# Mutating a nanobody against a DUF1493 family protein

The binder, a nanobody, covered a largely acidic surface on a DUF1493 family protein from Cytophagales, where a helix lined with carboxylates runs into a loop. All structures and binding effects reported here were computed, not measured in the laboratory.

Target sequence: MDNLERLTVLLEKHGVNRSKIKLTSTIQSFGFGPDEIDDFFDEFGETFHIDGKNYNYYDYFFEMVHPIYMIKDVYNRVFYPSKIKKLEITIDHLLRVIESGEWFKPIQQ

Starting nanobody: QVQLQESGGGLVQAGGSLRLSCAASGNTSRIRSMGWYRQAPGKEREFVAAISRSGSTNYADSVKGRFTISRDNAKNTVYLQMNSLKPEDTAVYYCASTWRGYWGQGTQVTVSS

Co-folded model of the target and the binder:
Amino acid sequence: MDNLERLTVLLEKHGVNRSKIKLTSTIQSFGFGPDEIDDFFDEFGETFHIDGKNYNYYDYFFEMVHPIYMIKDVYNRVFYPSKIKKLEITIDHLLRVIESGEWFKPIQQ
Amino acid sequence: QVQLQESGGGLVQAGGSLRLSCAASGNTSRIRSMGWYRQAPGKEREFVAAISRSGSTNYADSVKGRFTISRDNAKNTVYLQMNSLKPEDTAVYYCASTWRGYWGQGTQVTVSS
Repeated sequence: MDNLERLTVLLEKHGVNRSKIKLTSTIQSFGFGPDEIDDFFDEFGETFHIDGKNYNYYDYFFEMVHPIYMIKDVYNRVFYPSKIKKLEITIDHLLRVIESGEWFKPIQQ
Repeated sequence: QVQLQESGGGLVQAGGSLRLSCAASGNTSRIRSMGWYRQAPGKEREFVAAISRSGSTNYADSVKGRFTISRDNAKNTVYLQMNSLKPEDTAVYYCASTWRGYWGQGTQVTVSS
């Protein structure tokens, strides 16, 4: 079973419809809540034996714990989008991480 | 926020054993995988072992068969049993919450020949 199929099976286990899984699809687009994000990456690292020492959750995801931060996030997205830009994690990037055996940041365009 | 504290390091003769502990405190309801990394002088930090919330384990090839990771979820504590220690196992050992980026301060393990 190749790595794309193994990754697809893992994503399906975590509730992602196979039809949404394309190389350009992003983890952020799958509707995960914070607990689901943590559970997915935990099992991703285990399944593919990925060293996660370079992974920083806040490069990719917002903290969702306080209403004031949510209001500030909406304001910044509307008026200062470059200040709160989060890196996207594509399926293609996950495959590159699997091949390398350790996490590294995706290239921001 | 989560705080990780290692203990159990020390000096041991080659062939001996040590058991490291890593206690997590703070907002521990969000802890998933935990693991151990080590850094020898002049080298980069390297992976040693990890254990998922469900108990699945993963080991670096250099420690397989000699080291055992385990966890007690009720105590939010992870253990590393290190047997058949070799001088090349000498390093500072760090506990980590693997996919959340929390790290302990490290505990020194020194294996004398």

Residues are numbered sequentially along each chain, not by an antibody scheme. At the start, the binder's Arg30, Arg32 and Arg100 formed salt bridges with target aspartates, while its Trp99 lay against target residues including Phe41, Gly52 and Tyr55. Each round mutated the current lead, the best design to that point, and was compared with it.

## 1. Ser52 to His

Mutating Ser52 to His in CDR2 was predicted to be neutral, and the starting design remained the lead. Serine had only grazed target Glu46, whereas histidine lay against target Asp39 and Glu43 and hydrogen-bonded to the Asp39 backbone. The pose shifted, and losses elsewhere may have offset these gains.

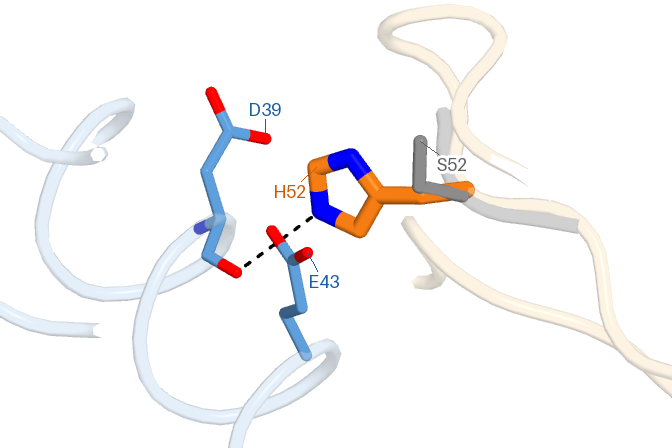
Ser52 to His near target Asp39 and Glu43, with the old side chain gray (overlaid on the new pose), the new one orange and target residues blue. Only one of the repeated predictions is pictured each time, with dashes for its possible hydrogen bonds; the text counts only contacts that most of the models share.

## 2. Ser52 to Tyr

Ser52 to Tyr ranked higher and was carried forward. The larger ring packed against target Glu46, and the binder's Ser54 gained a hydrogen bond to the same glutamate. Tyrosine probably filled space that serine had left open.

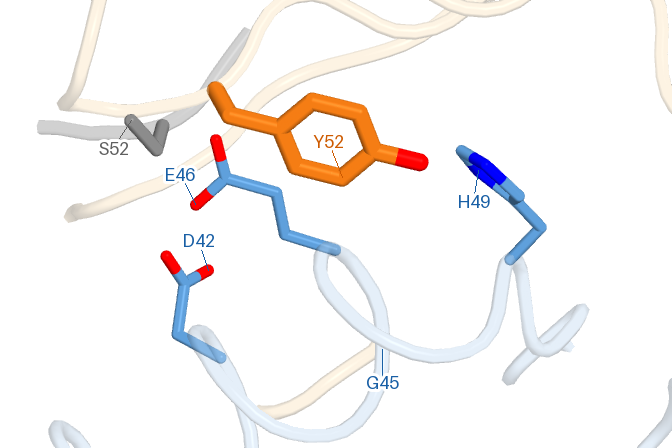
Ser52 to Tyr beside target Asp42, Gly45, Glu46 and His49.

## 3. Tyr52 to Thr, Ser54 to Arg, Arg100 to Asn

Tyr52 to Thr and Ser54 to Arg in CDR2, with Arg100 to Asn in CDR3, were computed to be strongly unfavorable. The original residues had contacted target Glu46 and Asp38. The variant could not be docked reliably, so no new contacts could be assigned.

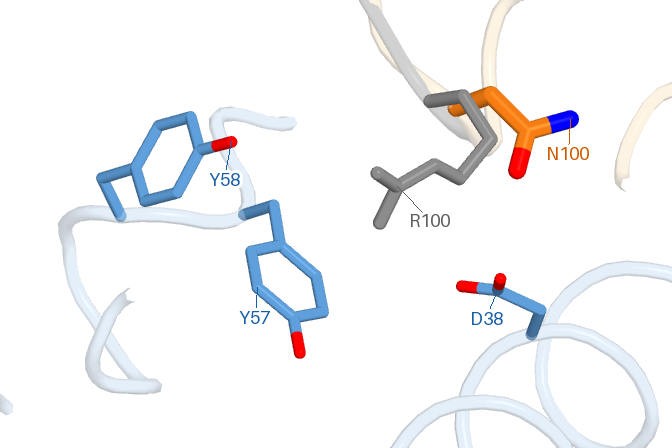
Arg100 to Asn, overlaid on the earlier pose, near target Asp38, Tyr57 and Tyr58.

## 4. Tyr52 to Thr, Thr98 to Leu, Arg100 to Asn

Combining Tyr52 to Thr and Arg100 to Asn with Thr98 to Leu in CDR3 ranked far lower. Thr98 had rested on target Gly52 and Lys53, but the variant's placement was again uncertain. The mutations shared with the previous round are suspects, though neither was isolated.

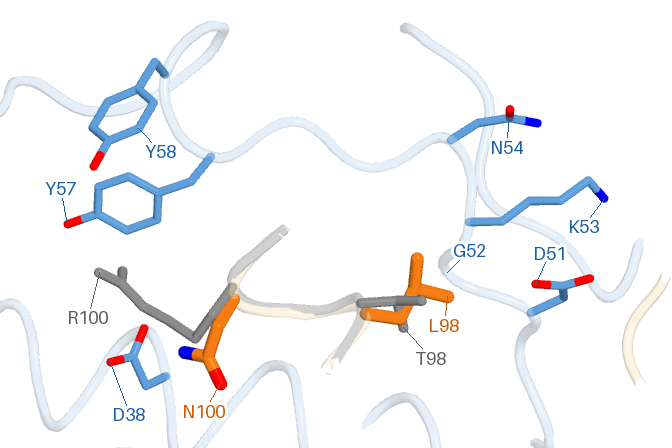
Thr98 to Leu and Arg100 to Asn, overlaid on the earlier pose, near target Asp38, Gly52, Lys53 and Tyr57.

## 5. Thr98 to Ile

Thr98 to Ile was predicted to be highly beneficial and became the current lead. Isoleucine kept the contact with target Gly52 but not Lys53, and the binder's Arg30 gained a salt bridge to target Glu63. Glycine leaves its backbone exposed, and a nonpolar side chain that retains threonine's β-branching may cover it better.

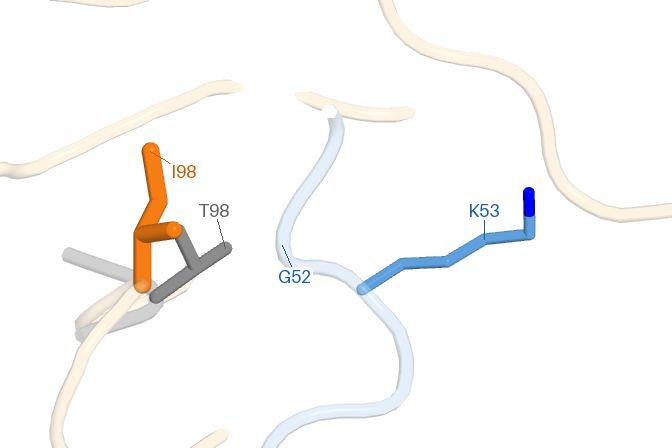
Thr98 to Ile beside target Gly52 and Lys53.

## 6. Arg100 to Tyr

Arg100 to Tyr left the ranking essentially unchanged and was not retained. Salt bridges to target Asp38 and Glu63 gave way to packing on both Tyr57 and Tyr58 and a backbone hydrogen bond with Tyr57. Aromatic contact apparently compensated for the lost charge.

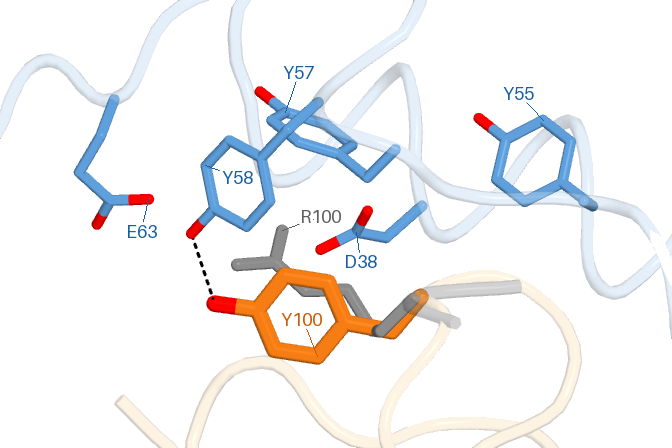
Arg100 to Tyr among target Asp38, Tyr57, Tyr58 and Glu63.

## 7. Tyr52 to Arg

The variant carrying Tyr52 to Arg ranked lower. Tyrosine had by now covered target Gly45 and Glu46; arginine lay only against Glu46 and formed no salt bridge. The binder's Ser54 also lost its bond to Glu46, suggesting that the ring helped position the loop.

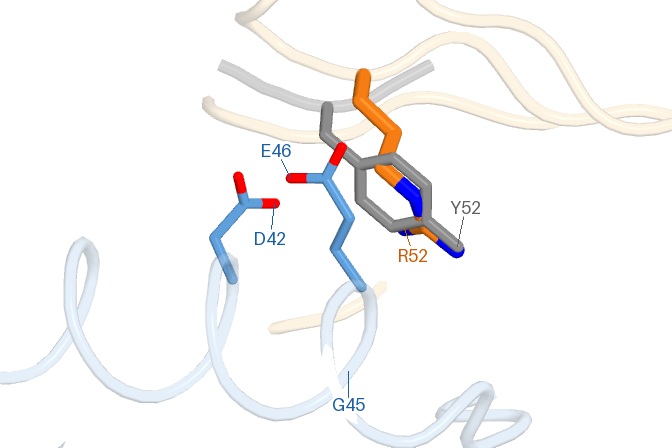
Tyr52 to Arg beside target Asp42, Gly45 and Glu46.

## 8. Ser33 to Leu

In CDR1, Ser33 to Leu was predicted to be strongly deleterious. The backbone hydrogen bond to target Asp42 survived, but the hydroxyl's bond was lost, as were salt bridges from the binder's Arg32 and Arg53. A bulky hydrocarbon is probably a poor neighbor for this carboxylate.

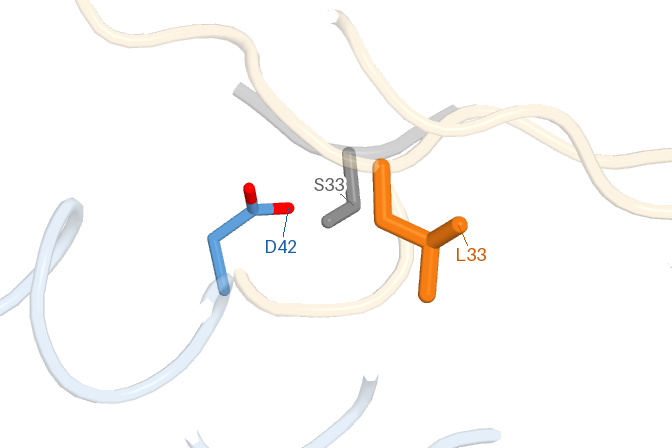
Ser33 to Leu beside target Asp42.

## 9. Arg32 to Phe, Ser56 to Arg, Asn58 to Ser

Arg32 to Phe in CDR1, with Ser56 to Arg and Asn58 to Ser in CDR2, was computed to be favorable, and all three were carried forward. Phe32 gave up salt bridges to target Asp35 and Asp39 but still packed on Asp38. Arg56 replaced a hydrogen bond to target Glu46 with a salt bridge, and Ser58 bonded to target Asp51, where asparagine had merely brushed His49.

The pose shifted, bringing the binder's Arg30 to target Asp39 and its Tyr52 to Asp51. The improvement cannot be assigned to any one mutation.

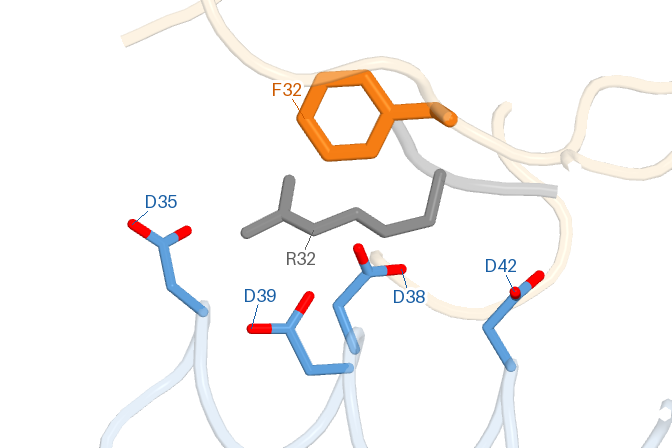
Arg32 to Phe near target Asp35, Asp38, Asp39 and Asp42.

## 10. Tyr52 to Lys

Tyr52 to Lys ranked far below the current lead. Tyrosine's hydrogen bonds to target Asp51 and the Gly52 backbone were exchanged for packing on Glu46, and the binder's Arg56 lost its salt bridge. As with arginine, a flexible cation seemed unable to replace the rigid ring.

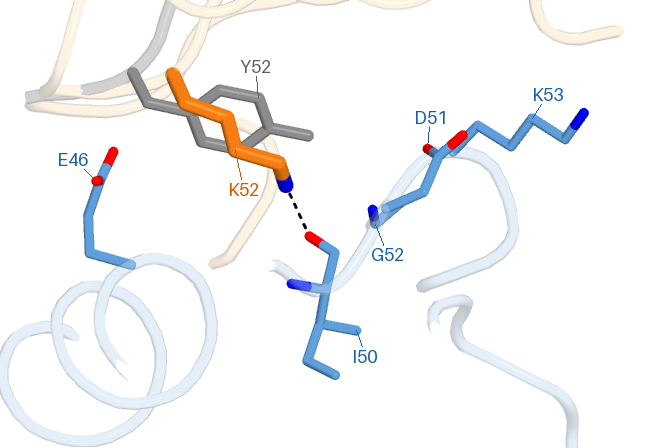
Tyr52 to Lys near target Glu46, Asp51 and Gly52.

## 11. Ser33 to Asn, Arg53 to Ser, Gly101 to Ala

Ser33 to Asn, Arg53 to Ser and Gly101 to Ala, one in each CDR, were together predicted to be markedly deleterious. Asn33 bonded to target Glu46 as well as Asp42, while Ala101 traded a backbone bond to target Tyr58 for packing on Tyr57 and Tyr58. Ser53 offered a hydrogen bond to target Glu46 in place of salt bridges to Asp38, Asp39 and Asp42, plausibly the costliest exchange.

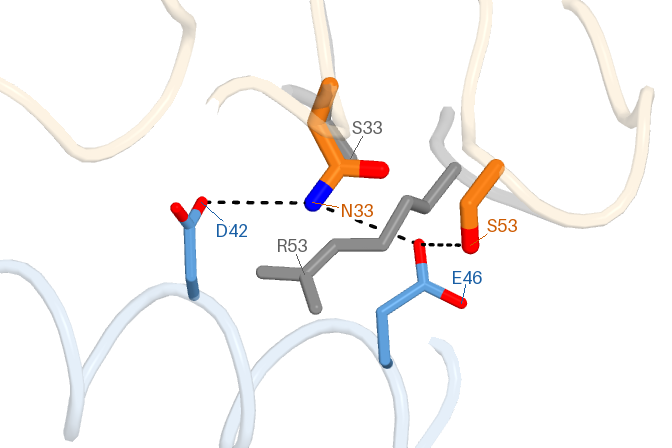
Arg53 to Ser and Ser33 to Asn near target Asp42 and Glu46, with the old binder overlaid on the new pose.

## 12. Arg30 to Met, Ser54 to Asn, Ile98 to Val

A much lower rank followed Arg30 to Met in CDR1, combined with Ser54 to Asn and Ile98 to Val. Uncharged methionine made no lasting contact where arginine had bridged target Asp35, Asp38 and Asp39. Asn54 only skimmed target Glu46, losing serine's hydrogen bond, and Val98 stayed on target Gly52. The lost charge is a likely but unproven cause.

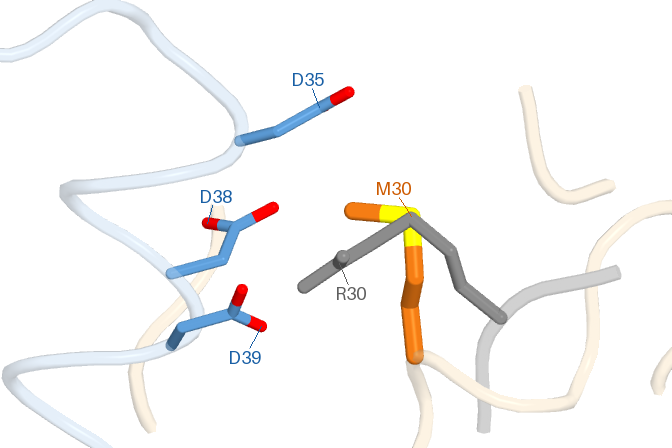
Arg30 to Met near target Asp35, Asp38 and Asp39.

## 13. Arg53 to Gln, Trp99 to Thr, Arg100 to Tyr

Arg53 to Gln, with Trp99 to Thr and Arg100 to Tyr in CDR3, was computed to be very unfavorable. No dependable binding geometry emerged. The set removed Arg53's salt bridges and Trp99's broad packing surface, both likelier causes than Tyr100, which an earlier lead had tolerated.

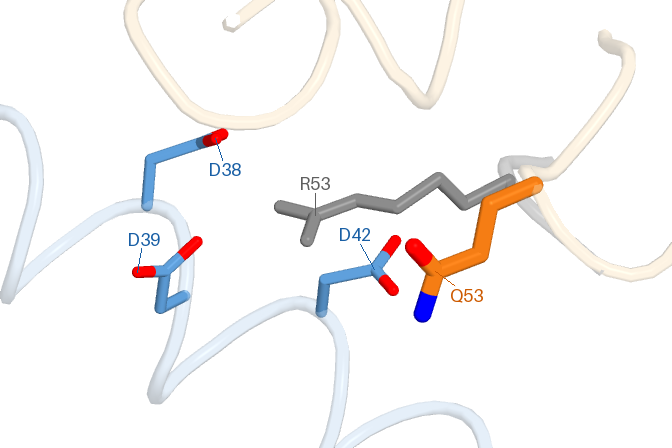
Arg53 to Gln, overlaid on the earlier pose, near target Asp38, Asp39 and Asp42.

## 14. Phe32 to Leu, Ser33 to Phe, Ser58 to Thr

Phe32 to Leu, Ser33 to Phe and Ser58 to Thr together ranked far lower. Leu32 extended its packing from target Asp38 to Asp42, but Phe33 abandoned the Asp42 hydrogen bond for contact with target Gly52. Thr58 and the binder's Tyr52 both lost their bonds to target Asp51. The added packing apparently did not repay these polar losses.

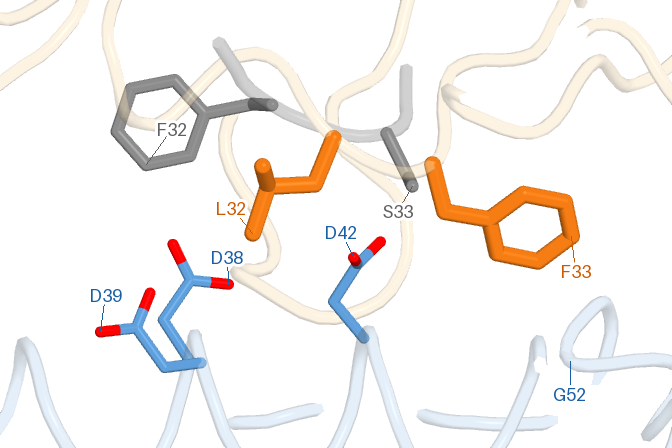
Phe32 to Leu and Ser33 to Phe near target Asp38, Asp42 and Gly52.

## 15. Ile98 to Leu

Ile98 to Leu was predicted to be severely deleterious. Isoleucine had sat against target Gly52, whereas its isomer made only glancing contact with Gly52 and Tyr55. Shape, perhaps the position of the branch, seemed to matter as well as hydrophobicity.

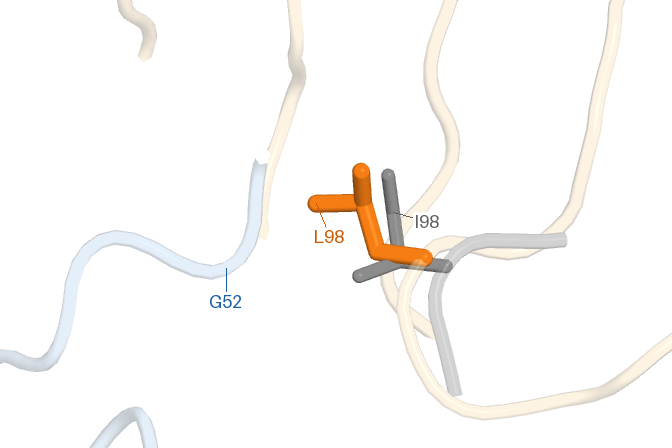
Ile98 to Leu beside target Gly52.

## 16. Ser54 to Asn

Alone, Ser54 to Asn was computed to be about neutral, and the lead stood. Asparagine packed on target Glu46 without serine's hydrogen bond, and the binder's Arg56 lost its salt bridge. This tolerance suggests that the decline in round 12 owed more to Met30 or Val98.

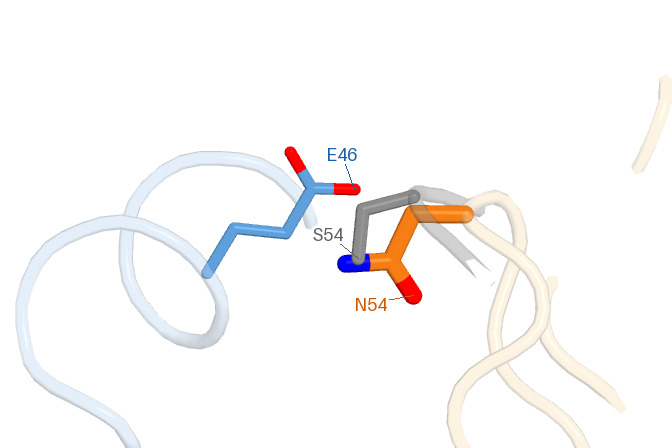
Ser54 to Asn beside target Glu46.

## 17. Trp99 to Phe

With Trp99 to Phe, the design ranked far lower. Phenylalanine touched the same target residues, Phe41, Asp42, Gly52 and Tyr55, so the contacts do not account for the size of the drop. The smaller ring may have filled the site less completely.

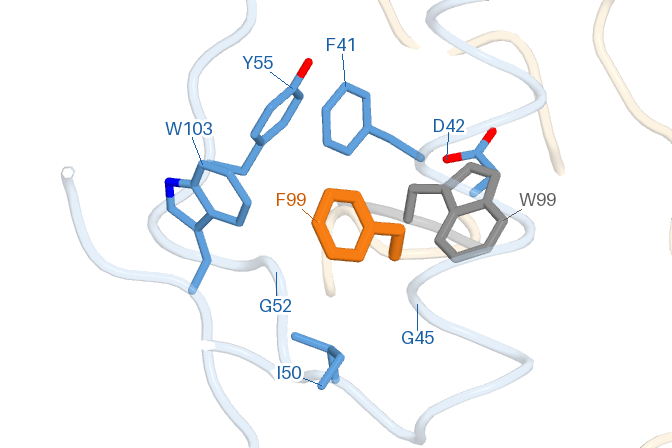
Trp99 to Phe among target Phe41, Asp42, Gly52 and Tyr55, with the old binder overlaid on the new pose.

## What the predictions favor

The best design came from round 9 and carried Phe32, Tyr52, Arg56, Ser58 and Ile98. It ranked far above the start, with a confidently predicted interface.

Final nanobody: QVQLQESGGGLVQAGGSLRLSCAASGNTSRIFSMGWYRQAPGKEREFVAAIYRSGRTSYADSVKGRFTISRDNAKNTVYLQMNSLKPEDTAVYYCASIWRGYWGQGTQVTVSS

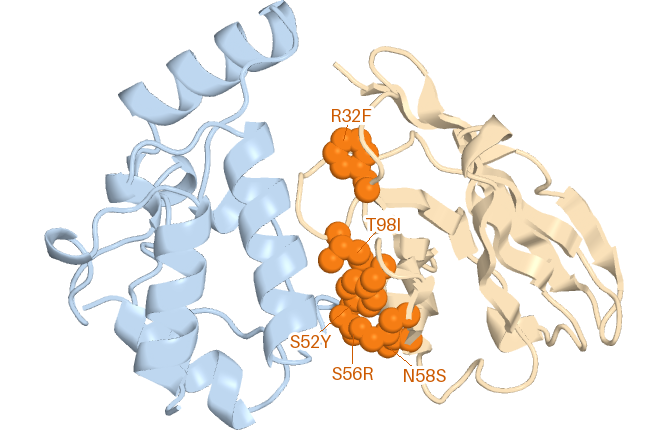
The final complex, with the target pale blue, the binder pale orange and side chains that differ from the start as orange spheres.

Against this target, the predictions favor arginines at binder positions 30 and 53, facing the aspartate cluster, although neither was mutated alone. Single mutations give firmer support to a small hydrogen-bonding serine at 33 beside target Asp42, tyrosine at 52 by the target's Asp51 loop, isoleucine at 98 over target Gly52, and tryptophan at 99 against target Phe41 and Tyr55. Phe32, Arg56 and Ser58 were favored as a set, while positions 54 and 100 tolerated asparagine and tyrosine, respectively.

The predictions argue against bulky nonpolar residues at 33, lysine or arginine at 52 despite the acidic surroundings, and even the conservative substitutions of leucine at 98 or phenylalanine at 99.